Engineer: Our target is a molybdate transport system ATP-binding protein from Alphaproteobacteria, possibly just one domain: MSGGRAMIEVDIVKRQGGFTLDVAFAAPAAGILGLVGPSGAGKSTLVACLAGHDRPDTGRIAVRGRPLFDHRRNTHVRPAERGIGVVFQDGLLFPHLSVRANLRYGARPGDPAFEARVVDILDLGPLLGRRPGGLSGGERQRVALGRAVLARPALLLLDEPLSGLDEARRAEAMRLIERLRDEAQTPMVFISHAAEEIRRLADRVLTLRAGRICADQSSAGPVDAGGLRLSPKPVCGRTRPKTAPGARTRAGSGPRTGSGTDAATGHRRPSSAPGACVGETAPWT

The starting design is a 64-residue minibinder: MKTAKITDRQLKHLISEFIRAHGSDPEEVERKVFEHLKNSPQFSHLNAEDLNRKIREFVREFLR

Structure prediction before any mutation:
């Protein structure tokens, strides 16, 4: 049994104003799970629900077999007790503490070999005596990553961690995150707008749109898993992406004939494509 | 002044980390978190009354 029990399990609904997050997925609590989507897709709400900063209206969350939220069992583990770390794009360090003190803030005691390994991976040694005010954005990000990993979280959420970095710093940060994945073995969820970042880093990518998961792809990097990762079949949110009931694309061009109904208005099919137009229905959709 | 503004989610996360590191007495957490943040350049854009109100709200939510 190759690690089938160490899972991130989510099946929640959260309503917020005119927006509804309605997602269901299960993923290994190992490696890097990518979460991509446009602004407003619900990424921040999902992060908040996982971390316990917000309460779903219904459903359940479990991480590595531990229930964190379950509406039917009245379970809502407090954020401080969840063992979930979060790294934000701006680093969010305590400005009055040295880098060393930031790294040790909330760190689990008694493992100096692990601390040394994290400090080495992130190249933090030269920074330890400094204060955050003197650090570059990339340096702050490395310190924030180190602090979060040293807490030995059950799951680490990286919320737009590369946003605001120039291209060279972004590439460097991605290499460091890869090393943390491989050498510190901290399970991660990497949240980003930028699909390219996610494809490089993530073992599997969930695409979030309008509060629902609309795609779920195994991503071992660009086509390096022995085949193209074509468009995977839509995975469930609560409902499969709807392409059948004439989900009008509002594209403004002539709508596809034969919408969700078989009847193309009581007429023989004038299109000569033998099922080829089914591609436009994207039932892969 | 020109530092990025803290979001509510970021503030909630800092509060949860503070509770994890320092314990769960609501009034002490509220006071210490406020003292910790009011002098931070990342949070200087909030007036003290608004910051304190948000801290109290979130601490009470998390320790209830």
């Amino acid at each position: 049994m190759s690690g089938g029990r160490a899972m991130i399990e989510v099946d929640i609904v959260k309503r917020q104003g005119g927006f509804t997050l309605d997602v269901a997925f299960a993923a290994p609590a190992a490696g890097i799970l990518g979460l991509v989507g446009p602004s407003g897709a619900g990424k921040s709400t999902l992060v908040a629900c996982l971390a316990g900063h917000d309460r779903p209206d219904t459903g359940r969350i479990a991480v590595r077999g531990r229930p964190l939220f379950d509406h039917r069992r009245n379970t809502h583990v407090r954020p401080a007790e969840r063992g979930i770390g979060v790294v934000f794009q701006d680093g969010l360090l305590f400005p009055h503490l040295s880098v060393r003190a930031n790294l040790r803030y909330g760190a689990r005691p008694g493992d100096p070999a692990f601390e040394a390994r994290v400090v080495d991976i992130l190249d933090l040694g030269p920074l330890l005596g400094r204060r955050p005010g003197g650090l570059s954005g990339g340096e702050r990000q490395r310190v924030a990553l180190g602090r979060a990993v040293l807490a030995r979280p059950a799951l680490l959420l990286l919320d737009e961690p590369l946003s605001g970095l120039d291209e060279a710093r972004r590439a460097e940060a991605m290499r460091l995150i890869e090393r943390l994945r491989d050498e510190a073995q901290t399970p991660m969820v990497f949240i980003s707008h930028a699909a390219e970042e996610i494809r490089r880093l993530a073992d599997r990518v969930l695409t979030l749109r309008a509060g629902r998961i609309c795609a779920d792809q195994s991503s071992a990097g660009p086509v390096d898993a022995g085949g193209l990762r074509l468009s995977p079949k839509p995975v469930c949110g609560r409902t499969r992406p709807k392409t059948a009931p004439g989900a009008r694309t509002r594209a403004g061009s002539g709508p596809r004939t034969g919408s969700g109904t078989d009847a193309a208005t009581g007429h023989r099919r004038p299109s000569s494509a033998p099922g080829a137009c089914v591609g436009e229905t994207a039932p892969w959709t | 002044m020109k530092t990025a503004k803290i979001t509510d989610r970021q503030l909630k996360h800092l509060i949860s980390e503070f509770i994890r590191a320092h314990g769960s007495d609501p009034e002490e957490v509220e006071r210490k978190v406020f003292e910790h943040l009011k002098n931070s350049p990342q949070f200087s854009h909030l007036n003290a009354e608004d910051l304190n109100r948000k801290i109290r709200e979130f601490v009470r939510e998390f320790l209830r």

How does it sit?

Analyst: All structures and outcomes here are computed predictions, not measurements. The binder's first helix supplies most of the interface. Its R9 forms a salt bridge with target D159, H13 lies against target H53, V86 and F88, and L14 against target L92 and F94. From the second helix, H36 reaches target H96, and from the third, F62 meets target H53 and P79.

Engineer: True or false: Q10H, S16F and R20P together strengthen binding.

Analyst: False; predicted binding gets much weaker, and the binder has no reliable placement. Before these first-helix mutations, Q10 hydrogen-bonds to target D90, S16 rests on target P79, and R20 hydrogen-bonds to the target's G106 backbone. Proline may disrupt the helix, but the three effects cannot be separated.

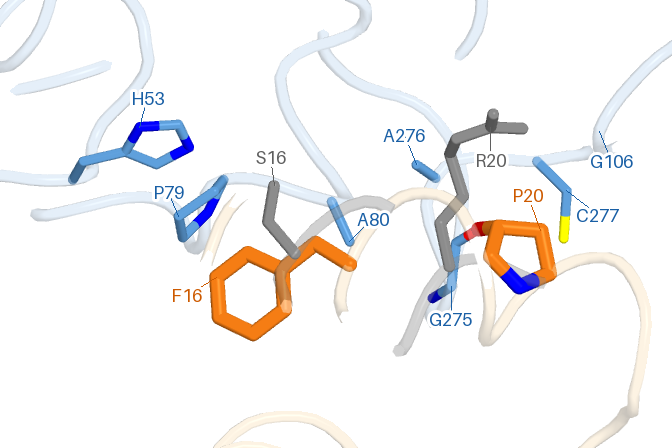
S16F and R20P near target H53, P79, A80 and G106, with old side chains gray, new ones orange and target residues blue. In every panel, a dashed line is a polar contact in that particular model; the text goes by what most predictions agree on, which may be fewer bonds.

Engineer: If we introduce I6K, should we expect an improvement?

Analyst: Yes, improvement is expected, making this the best design so far. Early in the first helix, I6 has no stable partner, while K6 grazes target D90. A positive charge plausibly suits that acidic neighbor, though so faint a contact explains little. Binder Q42 also gains contact with target L92.

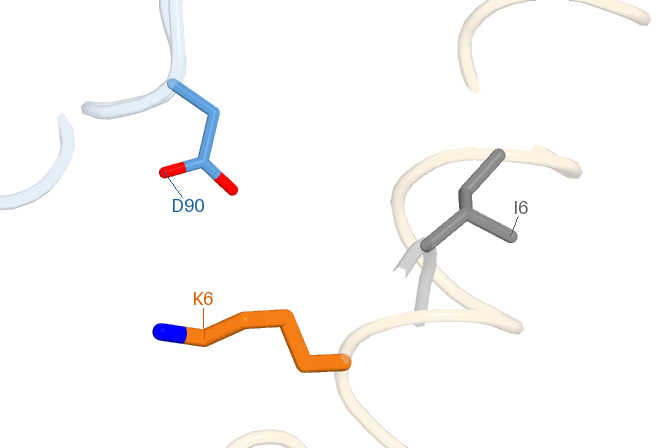
I6K near target D90, with the old binder overlaid on the new pose.

Engineer: Compared with the best design so far, does the R9I, L14P, E17L variant bind better?

Analyst: No, predicted binding declines. Along the first helix, I9 touches target F88 but cannot keep arginine's salt bridge, here with target D54. P14 retains target F94 but loses L92, while L17 gains target F94 and R147. The lost charge or a proline-strained helix could be responsible.

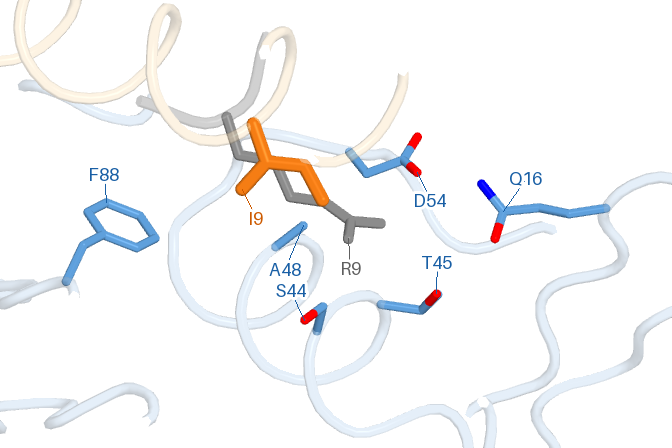
R9I near target S44, A48, D54 and F88.

Engineer: Is the K12F, L14G, F62W variant worth pursuing?

Analyst: No, it is predicted to bind far worse, with no trustworthy pose. The mutations replace K12, which engages target H53 and D54, L14, which covers target L92 and F94, and F62, which leans on target P79. Glycine removes a hydrophobic side chain and favors helices poorly, but it may not be the only problem.

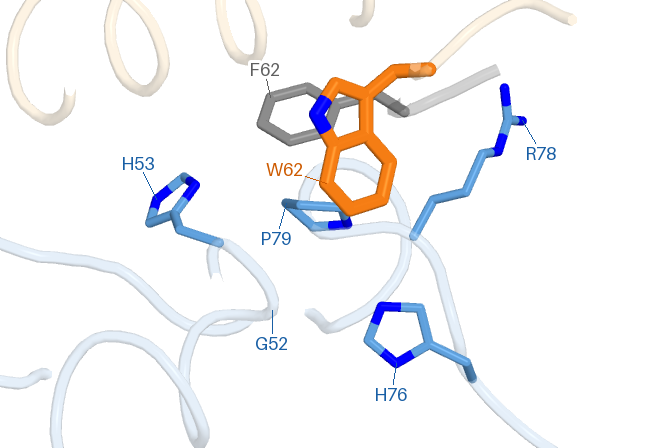
F62W near target H53, R78 and P79.

Engineer: Do S16N, E17D and N39H cost us anything?

Analyst: Yes, the prediction loses binding and leaves the placement uncertain. Beforehand, S16 sits against target P79 and A80, E17 brushes target Y105, and loop residue N39 has no consistent partner. Asparagine and aspartate are poor helix formers, which may matter here.

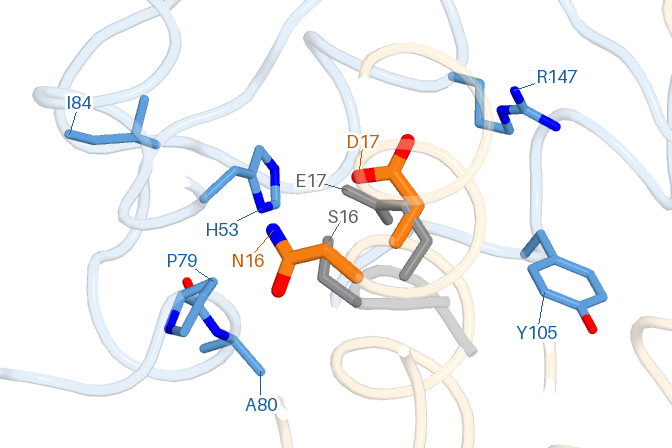
S16N and E17D near target P79, A80, Y105 and R147.

Engineer: Label K12Q as gain, loss or neutral.

Analyst: Neutral in the prediction, so K12 stays. Glutamine gives up the salt bridge with target D54 but still lies against target H53 and hydrogen-bonds to its backbone. The charge pair therefore seems dispensable.

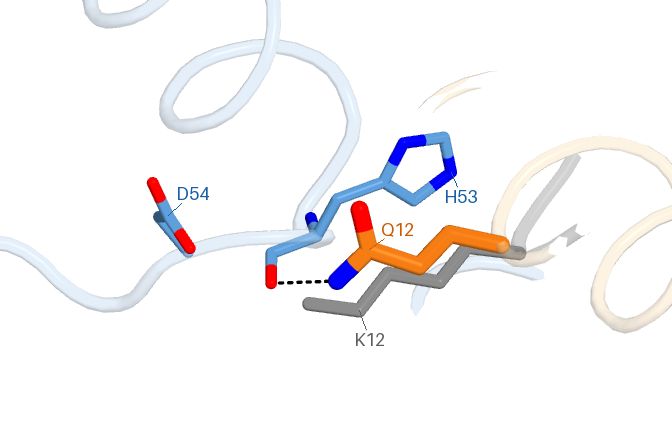
K12Q near target H53 and D54.

Engineer: True or false: R20L strengthens binding.

Analyst: False; modelled binding gets weaker. R20, late in the first helix, hydrogen-bonds to the target's A80 backbone, whereas leucine only skims that residue. Its nonpolar side chain has nothing to offer exposed backbone oxygens, which may explain the decline.

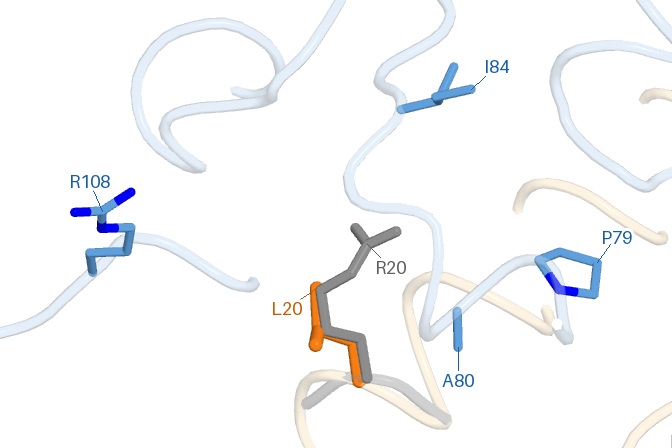
R20L near target P79, A80 and I84.

Engineer: Should we expect Q10K, E17I and R20Y to improve the binder?

Analyst: No, expect a decline. K10 forms a salt bridge with target D90 but loses F88, and I17 settles against target Y105 and R147. Y20 gives up the hydrogen bond to target A80. The new contacts evidently do not compensate, though no single mutation can be blamed.

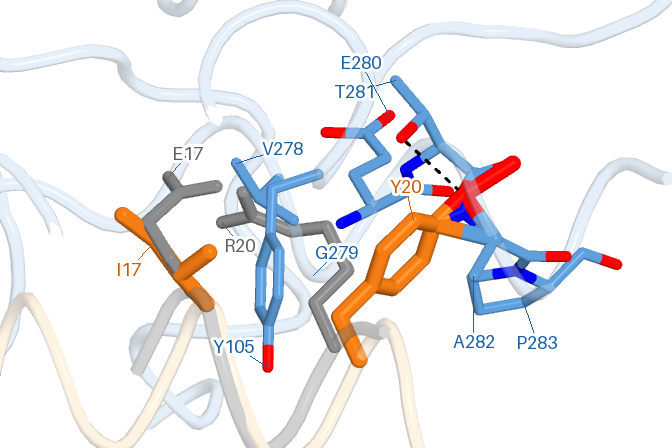
R20Y and E17I near target Y105 and residues V278 to P283.

Engineer: Against the best design so far, does H13Y improve binding?

Analyst: Yes, predicted binding improves, and we carry Y13 forward alongside K6. In the middle of the first helix, tyrosine keeps histidine's contacts with target H53, V86 and F88, including the hydrogen bond to the V86 backbone. Unchanged partners leave the gain unexplained, though a larger aromatic ring may fill this partly hydrophobic patch better.

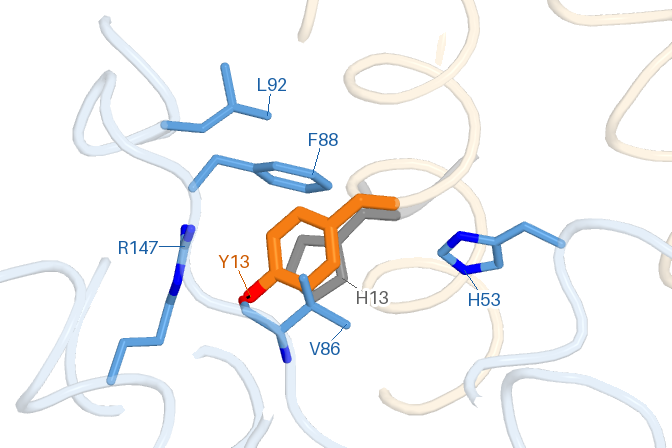
H13Y near target H53, V86 and F88.

Engineer: Is S16T worth pursuing?

Analyst: Yes, it is predicted to bind better and becomes the best design so far. Serine now only brushes target H53, P79 and A80. Threonine hydrogen-bonds to H53 and nestles against the other two, probably because it adds a methyl group while keeping a hydroxyl.

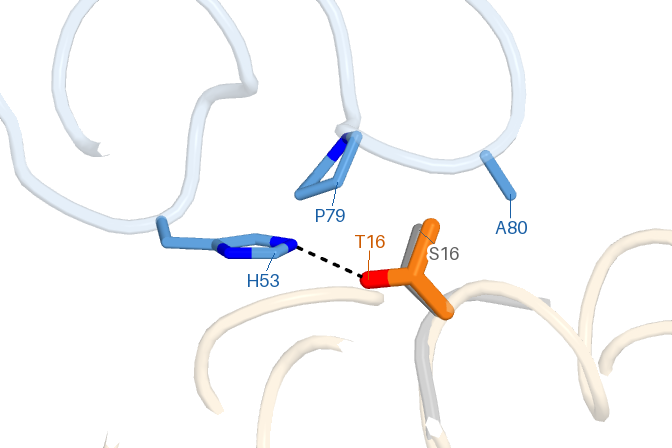
S16T near target H53, P79 and A80.

Engineer: Does R20Y on its own cost us anything?

Analyst: Yes, computed binding drops. Arginine here only lightly touches target A80, I84 and G106. Tyrosine rests against G106, the binder shifts, and its E17 gains a salt bridge with target R147. These contacts do not explain the loss, but arginine's flexibility or charge may suit this spot better.

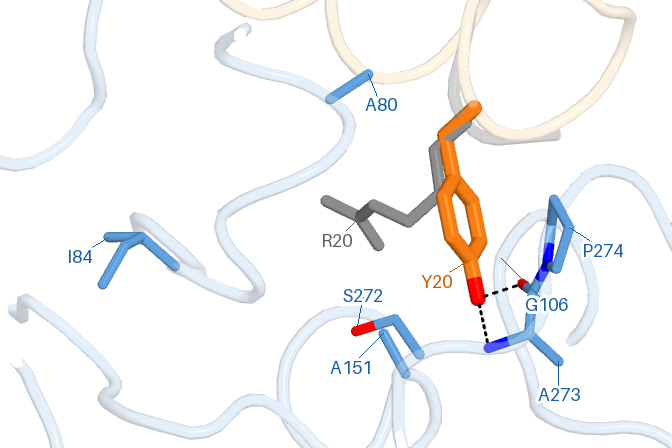
R20Y near target A80, I84 and G106.

Engineer: Label the K2L, K6Y, R64Y variant as gain, loss or neutral.

Analyst: Neutral, as predicted binding holds, and we keep none of them. Position 2 has no lasting contact either way. Y6 trades lysine's salt bridge with target D90 for a hydrogen bond and contact with target F88. At the binder's tail, Y64 loses a backbone hydrogen bond to target R78. Gains and losses may cancel.

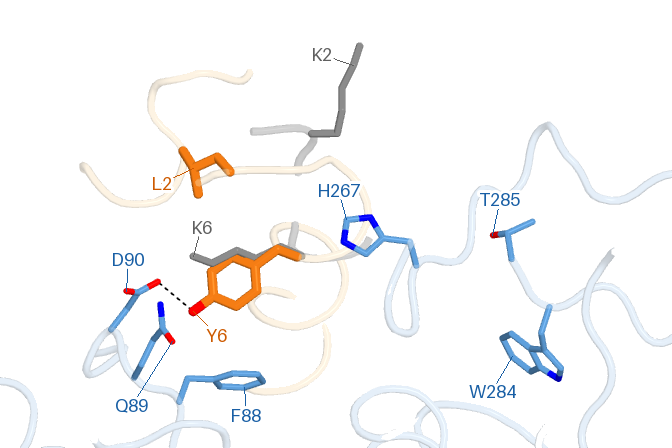
K6Y and K2L near target F88, Q89, D90 and W284.

Engineer: True or false: I19Y strengthens binding.

Analyst: False; predicted binding weakens. Either side chain lies against target A80 from the first helix, but binder R64 loses its backbone hydrogen bond to target R78. The bulkier ring may disturb the binder's tail.

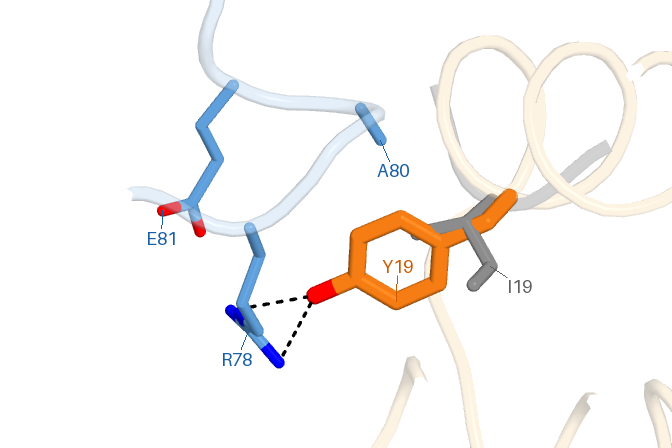
I19Y near target R78, A80 and E81.

Engineer: If we introduce K12Q, F62Y and R64Q, should the binder improve?

Analyst: No, a decline is expected. Q12 again loses target D54, Y62 keeps target P79 but loses H53, and Q64 no longer hydrogen-bonds to target R78. Since K12Q alone is neutral in an earlier background, suspicion falls on the two C-terminal mutations.

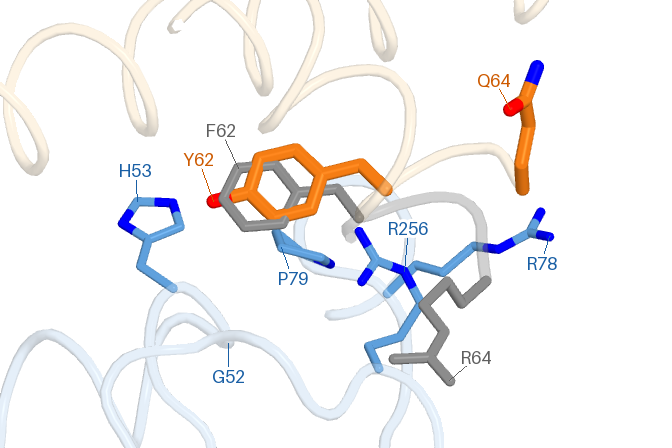
F62Y and R64Q near target H53, R78 and P79.

Engineer: Compared with the best design so far, does the L14F, H36L, Q42R variant bind better?

Analyst: Yes, predicted binding improves, and all three stay. F14 covers target L92 and F94 as leucine does, while L36 stays against target H96 without histidine's hydrogen bond. In the binder's loop, Q42 hardly reaches target L92, but R42 lies against it, forms a salt bridge with target D90 and hydrogen-bonds to the G91 backbone, despite the nearby positive charge of target R140. The pose shifts, and binder K6 and Q10 release D90 and meet target F88. No one mutation can take the credit.

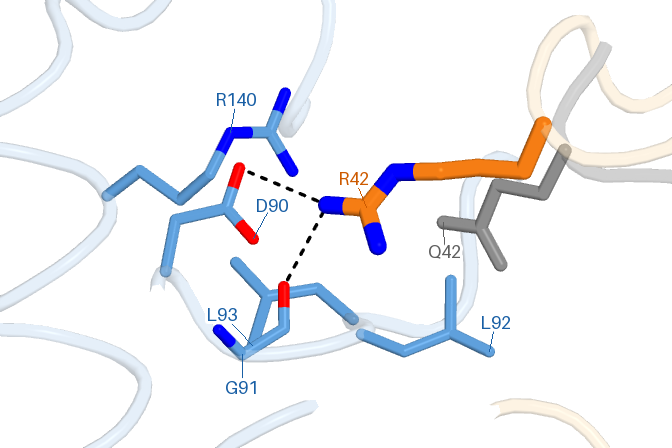
Q42R near target D90, G91, L92 and R140.

Engineer: Which design is best overall?

Analyst: That last variant, carrying I6K, H13Y, L14F, S16T, H36L and Q42R. It has a confidently modelled interface and is predicted to bind far better than the start: MKTAKKTDRQLKYFITEFIRAHGSDPEEVERKVFELLKNSPRFSHLNAEDLNRKIREFVREFLR

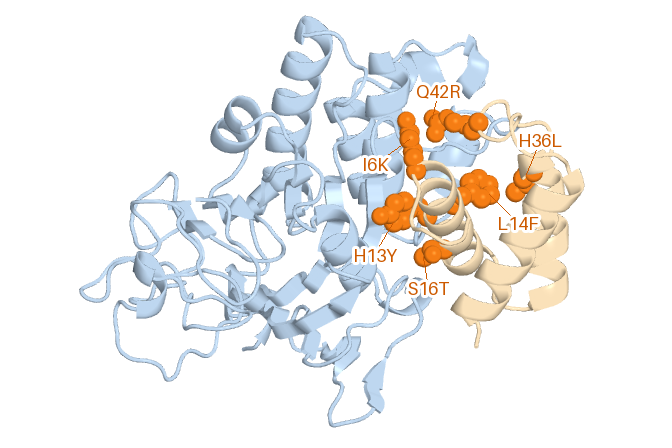
The final complex, with the target pale blue, the binder pale orange and side chains that differ from the start as orange spheres.

Engineer: What does this target want from a binder?

Analyst: The predictions favor a helix presenting tyrosine at 13 to target V86 and F88, a large hydrophobic residue at 14 to L92 and F94, and threonine at 16 to H53, P79 and A80. Around these, they favor lysine over isoleucine at 6 and retain R9 for target D159 and F62 for H53 and P79. R42 pairs with target D90, though its support comes only from a combined change. Position 12 tolerates lysine or glutamine.

They disfavor tyrosine at 19 and leucine or tyrosine in place of R20. Proline and glycine in the first helix also look risky, although they appear only alongside other mutations.